The target was sporulation protein Cse60 from Bacillaceae, possibly a single domain of it: MYEAKGFQSTDFAELIRIVNDFLGALEEGKLIDVKYNAVPLTVSMHTEYGVNPDTKYTAMIIIKK

The starting binder was an antibody Fv: VH: EVQLVESGAEVKKPGSSVKVSCKASGYTFDDATIHWVRQAPGQGLEWMGGIFVFVDKTYYAQKFQGRVTITADESTSTAYMELSSLRSEDTAVYYCARHDINSSALFDVWGQGTTVTVSS VL: QSALTQPASVSGSLGQSVTISCTGTSSNFGGDHYISWYQQHPGKAPNLMIYETKRQSGVSNRFSGSKSGNTASLTISGLQAEDEADYYCSSHKGSPNVVFGGGTKLTVL

Folding the sequences together gives this model.
Amino acid sequence: MYEAKGFQSTDFAELIRIVNDFLGALEEGKLIDVKYNAVPLTVSMHTEYGVNPDTKYTAMIIIKK
Amino acid sequence: EVQLVESGAEVKKPGSSVKVSCKASGYTFDDATIHWVRQAPGQGLEWMGGIFVFVDKTYYAQKFQGRVTITADESTSTAYMELSSLRSEDTAVYYCARHDINSSALFDVWGQGTTVTVSS
Amino acid sequence: QSALTQPASVSGSLGQSVTISCTGTSSNFGGDHYISWYQQHPGKAPNLMIYETKRQSGVSNRFSGSKSGNTASLTISGLQAEDEADYYCSSHKGSPNVVFGGGTKLTVL
Repeated sequence: MYEAKGFQSTDFAELIRIVNDFLGALEEGKLIDVKYNAVPLTVSMHTEYGVNPDTKYTAMIIIKK
Repeated sequence: EVQLVESGAEVKKPGSSVKVSCKASGYTFDDATIHWVRQAPGQGLEWMGGIFVFVDKTYYAQKFQGRVTITADESTSTAYMELSSLRSEDTAVYYCARHDINSSALFDVWGQGTTVTVSS
Repeated sequence: QSALTQPASVSGSLGQSVTISCTGTSSNFGGDHYISWYQQHPGKAPNLMIYETKRQSGVSNRFSGSKSGNTASLTISGLQAEDEADYYCSSHKGSPNVVFGGGTKLTVL
């Protein structure tokens, strides 16, 4: 059986840390794939403290349960 | 509101075992790891071990390997820590604490602590 | 005998700043280890203040954290009476081990 686990952060270093924490706990042979995407933030992520277009970093990890 | 609520205080004799529960609420239980940290009177914090619920993997500090068993019951959102072969130096407050796997913030929520007293 | 070294006590006057250090080794404090700071008042559970250099939600901006090499620092500015507490650092890497410092008692004069 396959399952997807998704993670996201606006801090790339944080995303890498939470992904590494998850991968480190995963039993050998259970990892199938990691899908990465970086998405520019738009109207839905309005920055009232100034013009600061942020990026949302996402990872989807496909695992064999 | 995210909460961890621990079981009540225990008084135990040397050589016996204690099992402390930690009931979680306010979040999806398998989206965190649950850890156990103890504090002897007047002493510092000591990590004992933890469980990564989503992958059902346990970790133990070397000092406690063989004496501690950490489990979780997803149906009741409860983690357990059992410490065996108790000695007087195991007298301490036992905390559970969580690490949300969606965050790098370690132990953002703590239980209230369970006092375990080991006396003859 | 904790794996991370903290001073046993520090003191500062109301309104001043203090810095609490936390020093480890390359094996428990290297660049890939996550450092956190906790405040503990007597009879209470620890409370997360800083993880890496970020403040936990609800924590005053008087608290800040930094890390250089194998030393992390917690700085508390504008000392207030309620800052009098025990402070612990921790280090972890991924899932397995968490180590704590021995703790620092902060006295506000």

Numbering runs sequentially along each chain; binder residues are marked heavy or light, and unmarked residues belong to the target. All structures and binding outcomes were computed predictions, and none was measured experimentally.

The site spanned a helical face, from Glu14 to Ala25, and neighbouring strands and loops. The heavy chain covered a hydrophobic surface formed by Phe7, Phe22, Ala25 and Ile63, bordered by Lys5 and Lys65. The light chain met the charged residues Asp11, Arg17 and Asp21. Each step was compared with the reference, the best design up to that point.

## Step 1: heavy 101 and 102

Changing heavy isoleucine 101 to phenylalanine and heavy asparagine 102 to valine was predicted to diminish binding. Heavy Ile101 had rested against Phe7, with heavy Asn102 nearby. The variant could not be placed reliably, leaving the cause unclear.

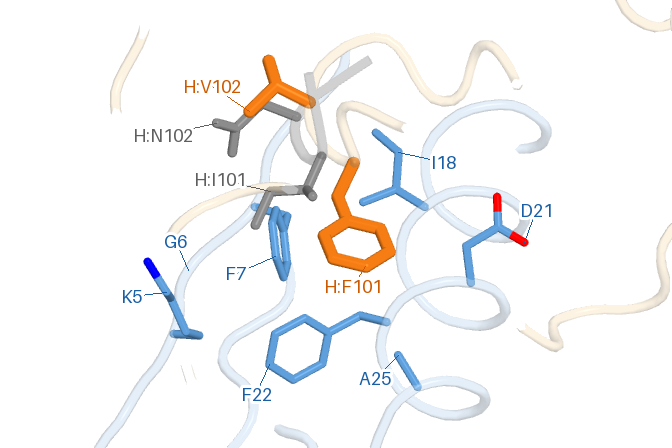
Heavy isoleucine 101 to phenylalanine and asparagine 102 to valine near Phe7 and Ile18, with old side chains gray, new ones orange and target residues blue. Only one of the repeated predictions is pictured each time, with dashes for its possible hydrogen bonds; the description keeps to bonds found in a majority of the models.

## Step 2: heavy 103, light 51

With heavy serine 103 changed to asparagine and light tyrosine 51 to lysine, the design ranked lower. Both original residues had only grazed Glu14, and the uncertain new pose offered no explanation.

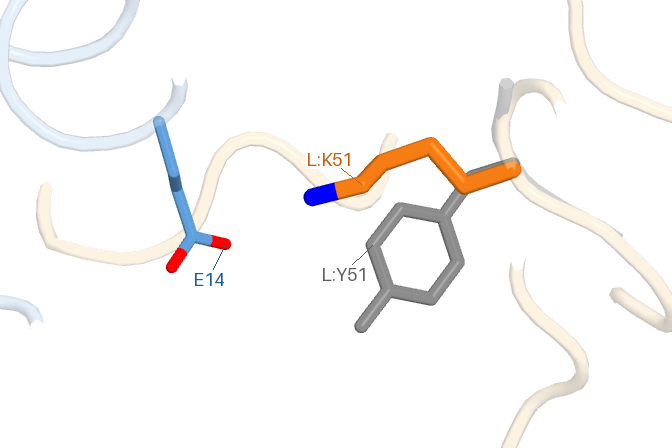
Light tyrosine 51 to lysine near Glu14, overlaid on the earlier pose.

## Step 3: heavy 55, 57 and 101

Changing heavy valine 55 to leucine, heavy lysine 57 to phenylalanine and heavy isoleucine 101 to leucine was inferior by the score. Heavy Leu55 reached beyond Ala25 to Phe22 and Leu26, while heavy Phe57 stayed against Ala25. However, heavy Leu101 loosened from Phe7 and heavy Phe54 lost Ile63, possibly outweighing that gain.

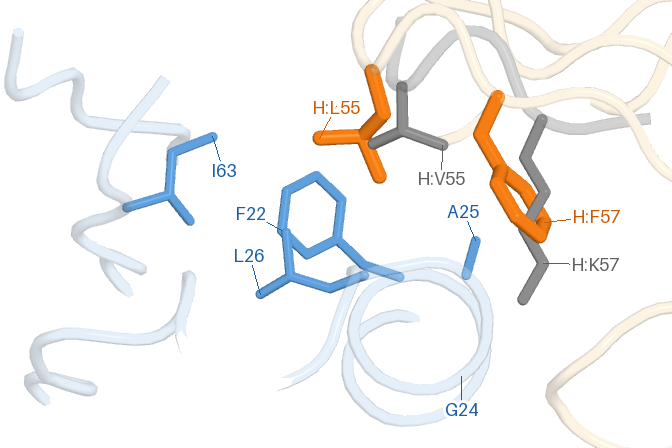
Heavy valine 55 to leucine and lysine 57 to phenylalanine near Phe22, Ala25 and Leu26.

## Step 4: heavy 54, light 52

Changing heavy phenylalanine 54 to tryptophan and light glutamate 52 to glutamine was predicted to diminish binding sharply. Heavy Phe54 had sat among Glu3, Lys5, Phe22 and Ile63. Neutral glutamine could not retain light Glu52's salt bridge with Arg17, but neither change was isolated and the pose was unreliable.

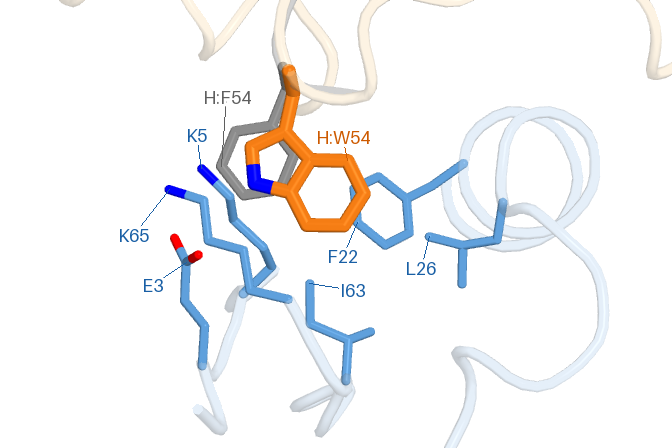
Heavy phenylalanine 54 to tryptophan near Lys5, Phe22 and Ile63.

## Step 5: heavy 55, light 34

Changing heavy valine 55 to leucine and light tyrosine 34 to arginine was predicted to boost binding, and both entered the reference. The longer leucine again reached Phe22 and Leu26. Light Arg34 preserved the tyrosine's packing against Arg17 and added a salt bridge with Asp21. Elsewhere, heavy Asp30 paired with Lys5. Fuller hydrophobic coverage and charge pairing may both have helped.

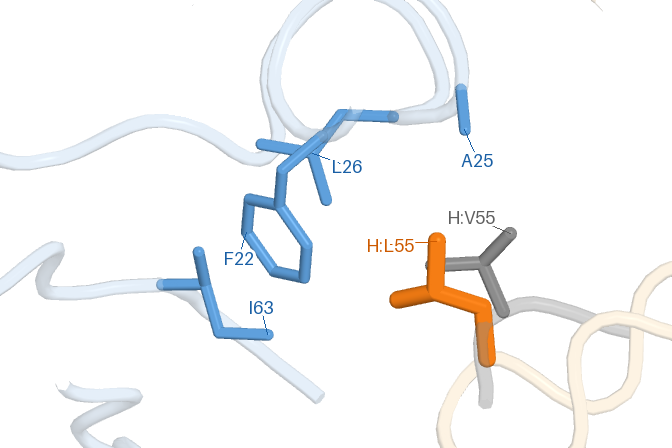
Heavy valine 55 to leucine near Phe22, Ala25 and Leu26.

## Step 6: heavy 54, 55 and 102

Changing heavy phenylalanine 54 to glycine, heavy leucine 55 to valine and heavy asparagine 102 to serine ranked lower. Heavy Val55 kept the leucine's partners, but glycine gave up the ring's packing, and heavy Ser102 lost a hydrogen bond to the Gln8 backbone. Uncovering the hydrophobic surface was a plausible cost.

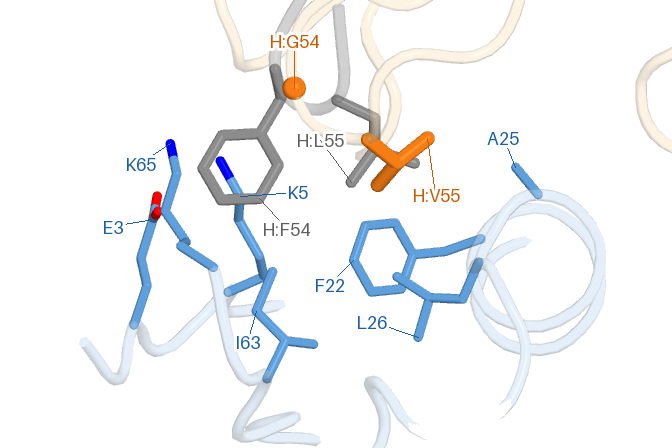
Heavy leucine 55 to valine and phenylalanine 54 to glycine near Phe22 and Ile63.

## Step 7: heavy 30 and 102

With heavy aspartate 30 changed to tryptophan and heavy asparagine 102 to isoleucine, the design was predicted to bind far more weakly. No dependable pose emerged. The hydrophobic replacements could not reproduce the Lys5 salt bridge or asparagine's side-chain hydrogen bonding, which may have mattered.

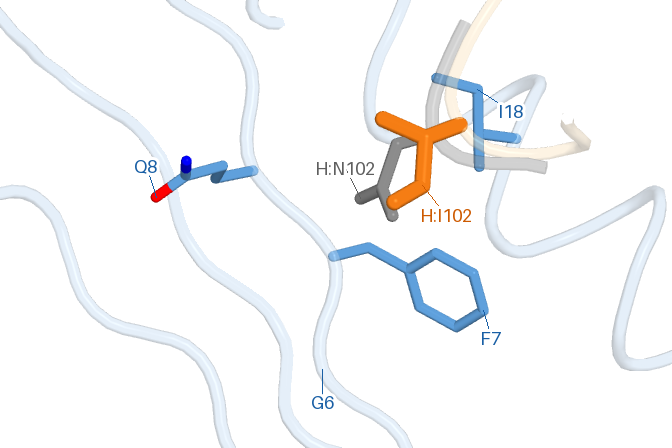
Heavy asparagine 102 to isoleucine near Phe7 and Gln8.

## Step 8: heavy 30 and 57

Changing heavy aspartate 30 to serine and heavy lysine 57 to arginine left the ranking about level, and the reference stood. Heavy Arg57 kept the hydrogen bond to the Ala25 backbone, added another to that of Leu26 and lay against Glu27. Losing heavy Asp30's bridge to Lys5, along with bonds to Gln8 and Glu14, may have offset this.

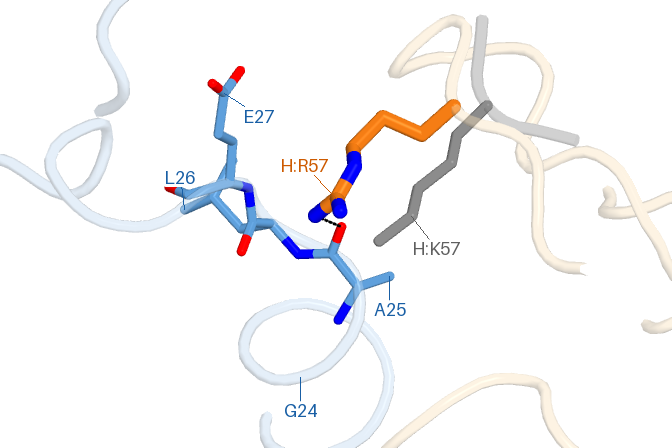
Heavy lysine 57 to arginine near Ala25, Leu26 and Glu27.

## Step 9: heavy 54 and 101, light 94

Changing heavy phenylalanine 54 to valine, heavy isoleucine 101 to tryptophan and light glycine 94 to tyrosine ranked far lower. This removed a ring beside Phe22 and added bulk at positions facing Phe7 and Asp21. A shape mismatch was possible, though the placement was too uncertain to show one.

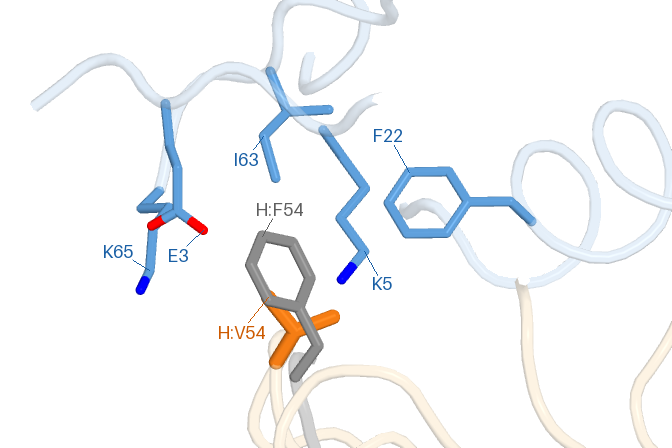
Heavy phenylalanine 54 to valine near Phe22 and Ile63.

## Step 10: heavy 31, 57 and 103

Changing heavy aspartate 31 to glutamine, heavy lysine 57 to arginine and heavy serine 103 to phenylalanine was superior by the score, and all were carried forward. Heavy Gln31 held Lys5 by a hydrogen bond instead of a salt bridge, while heavy Phe103 remained peripheral. Heavy Arg57 reached Glu27, heavy Tyr59 engaged Ala25, and heavy His99 met Asp21. Similar arginine and tyrosine contacts had accompanied the tie in step 8, so they did not explain the gain alone.

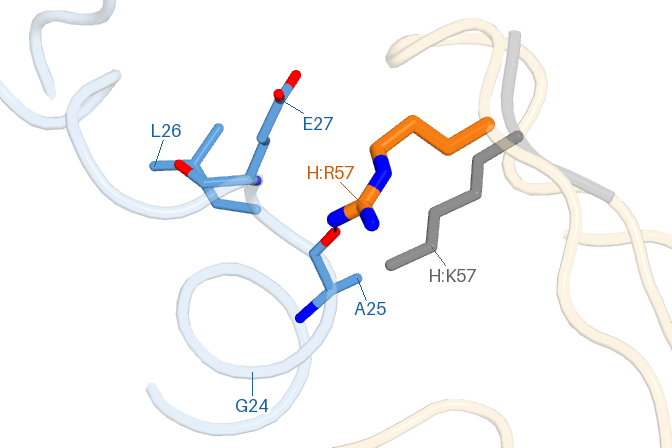
Heavy lysine 57 to arginine beside Ala25 and Glu27.

## Step 11: heavy 104, light 94

Changing heavy serine 104 to asparagine and light glycine 94 to serine was predicted to diminish binding greatly. Heavy Ser104 had hydrogen-bonded to Glu14 through both backbone and side chain, whereas asparagine leaned against Ile18. Light Ser94 exchanged a backbone bond with Gly24 for contacts with Asn20 and Asp21. The lost Glu14 bonds were a likely contributor.

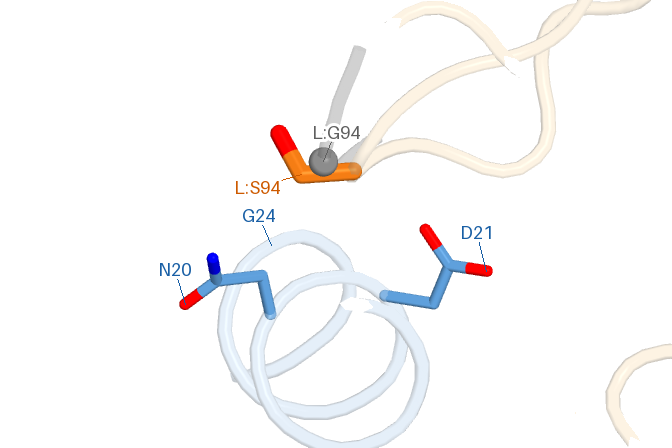
Light glycine 94 to serine near Asn20, Asp21 and Gly24.

## Step 12: heavy 107, light 31 and 95

Changing heavy phenylalanine 107 to leucine, light glycine 31 to alanine and light serine 95 to alanine was far inferior by the score. None had much target contact before or after. Yet the salt bridges from light Glu52 to Arg17 and light Lys54 to Asp11 disappeared, suggesting an indirect effect on loop shape or chain orientation.

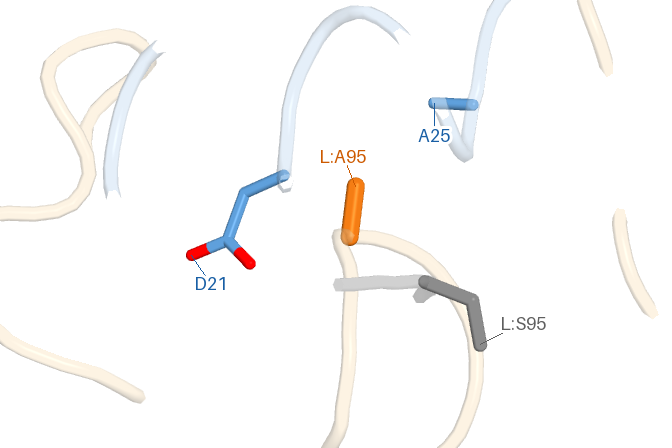
Light serine 95 to alanine near Asp21 and Ala25, with the old binder overlaid on the new pose.

## Step 13: heavy 31 and 103, light 95

Changing heavy glutamine 31 to aspartate, heavy phenylalanine 103 to threonine and light serine 95 to alanine ranked lower. Heavy Asp31 regained its salt bridge with Lys5, and the other two positions stayed marginal. Heavy Asn102 lost a hydrogen bond to Lys5, heavy His99 left Asp21 and light Pro96 left Ala25, perhaps costing more than the bridge returned.

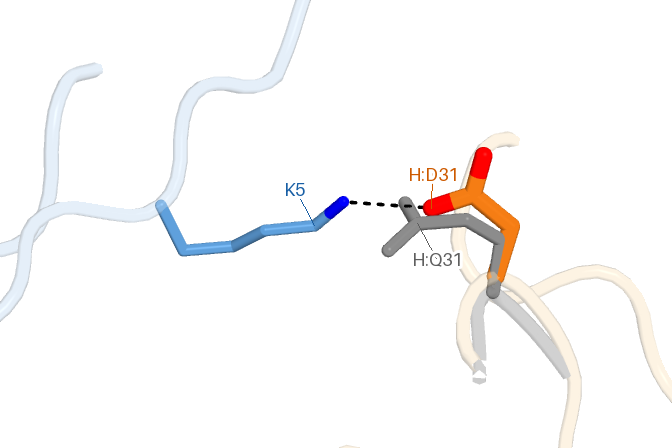
Heavy glutamine 31 to aspartate beside Lys5.

## Step 14: heavy 54 and 103, light 32

With heavy phenylalanine 54 changed to tryptophan, heavy phenylalanine 103 to threonine and light aspartate 32 to asparagine, the design was predicted to bind more tightly and became the reference. The larger ring gave up Glu3 but added packing against Ile63 and Lys65. The other changes made little or no contact, although light Lys54 gained a salt bridge with Glu14. Broader packing may have helped, and the result suggested that tryptophan alone did not account for step 4.

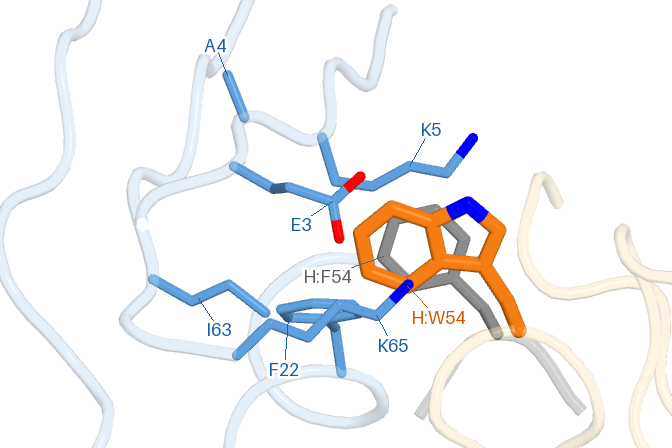
Heavy phenylalanine 54 to tryptophan near Phe22, Ile63 and Lys65.

## Step 15: heavy 54, light 92 and 94

Changing heavy tryptophan 54 to phenylalanine, light histidine 92 to serine and light glycine 94 to arginine left predicted binding essentially unchanged, so the reference was retained. Heavy Phe54 resumed its earlier contacts, light Ser92 lost the histidine's hydrogen bond to Asp21, and light Arg94 only skimmed the helix. New hydrogen bonds elsewhere, to Leu26 and Arg17, may have compensated.

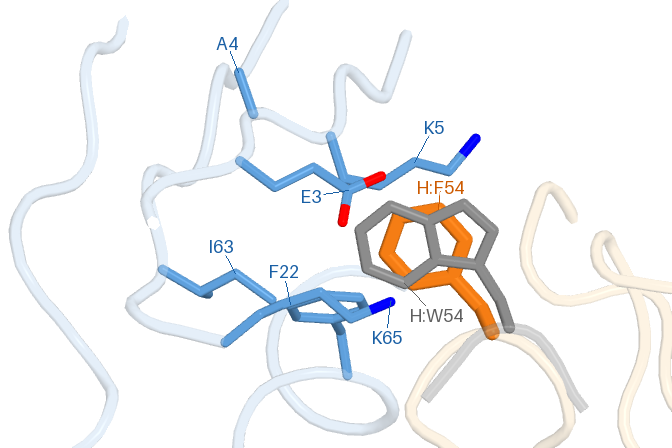
Heavy tryptophan 54 to phenylalanine near Glu3, Lys5 and Phe22.

## Step 16: heavy 55 and 59, light 92

Changing heavy leucine 55 to tyrosine, heavy tyrosine 59 to isoleucine and light histidine 92 to tyrosine ranked far lower. Heavy Tyr55 left Ala25 and reached Ile63 and Lys65, perhaps crowding heavy Trp54, which lost its Lys65 packing. Heavy Ile59 also let go of Ala25, and light Tyr92 lacked the hydrogen bond to Asp21.

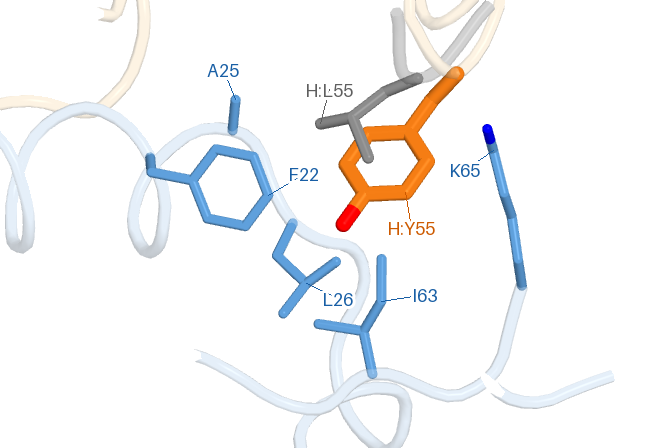
Heavy leucine 55 to tyrosine near Phe22, Ile63 and Lys65.

## The resulting design

The step 14 design was the best overall and ranked far higher than the start: VH: EVQLVESGAEVKKPGSSVKVSCKASGYTFDQATIHWVRQAPGQGLEWMGGIFVWLDRTYYAQKFQGRVTITADESTSTAYMELSSLRSEDTAVYYCARHDINTSALFDVWGQGTTVTVSS VL: QSALTQPASVSGSLGQSVTISCTGTSSNFGGNHRISWYQQHPGKAPNLMIYETKRQSGVSNRFSGSKSGNTASLTISGLQAEDEADYYCSSHKGSPNVVFGGGTKLTVL

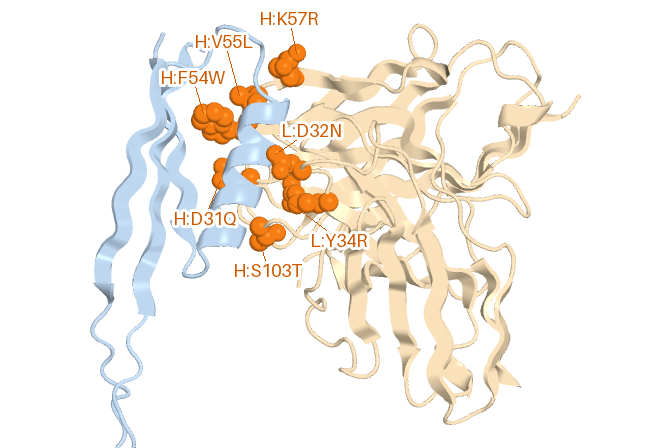
The final complex, with the target pale blue, the binder pale orange and side chains differing from the start as orange spheres.

Because changes always came in groups, individual preferences remained inferences. Over Phe22, Ala25, Leu26 and Ile63, the predictions favored a hydrophobic cluster of heavy Phe52, tryptophan or phenylalanine at heavy 54, and leucine at heavy 55. Beside it, heavy Arg57 and heavy Tyr59 supplied hydrogen bonds to the Ala25 backbone, while heavy Ile101 covered Phe7 and polar heavy Gln31 met Lys5.

On the charged side, the predictions favored complementary polar groups: a small hydroxyl side chain at heavy 104 for Glu14, light Arg34 and light His92 for Asp21, light Lys54 for Asp11 and Glu14, and light Glu52 beside Arg17. They disfavored combinations that shrank heavy 54 to glycine or valine, put tyrosine at heavy 55, replaced heavy Ile101, Asn102 or Ser104, or altered possible supporting residues such as heavy Phe107 and light Gly31.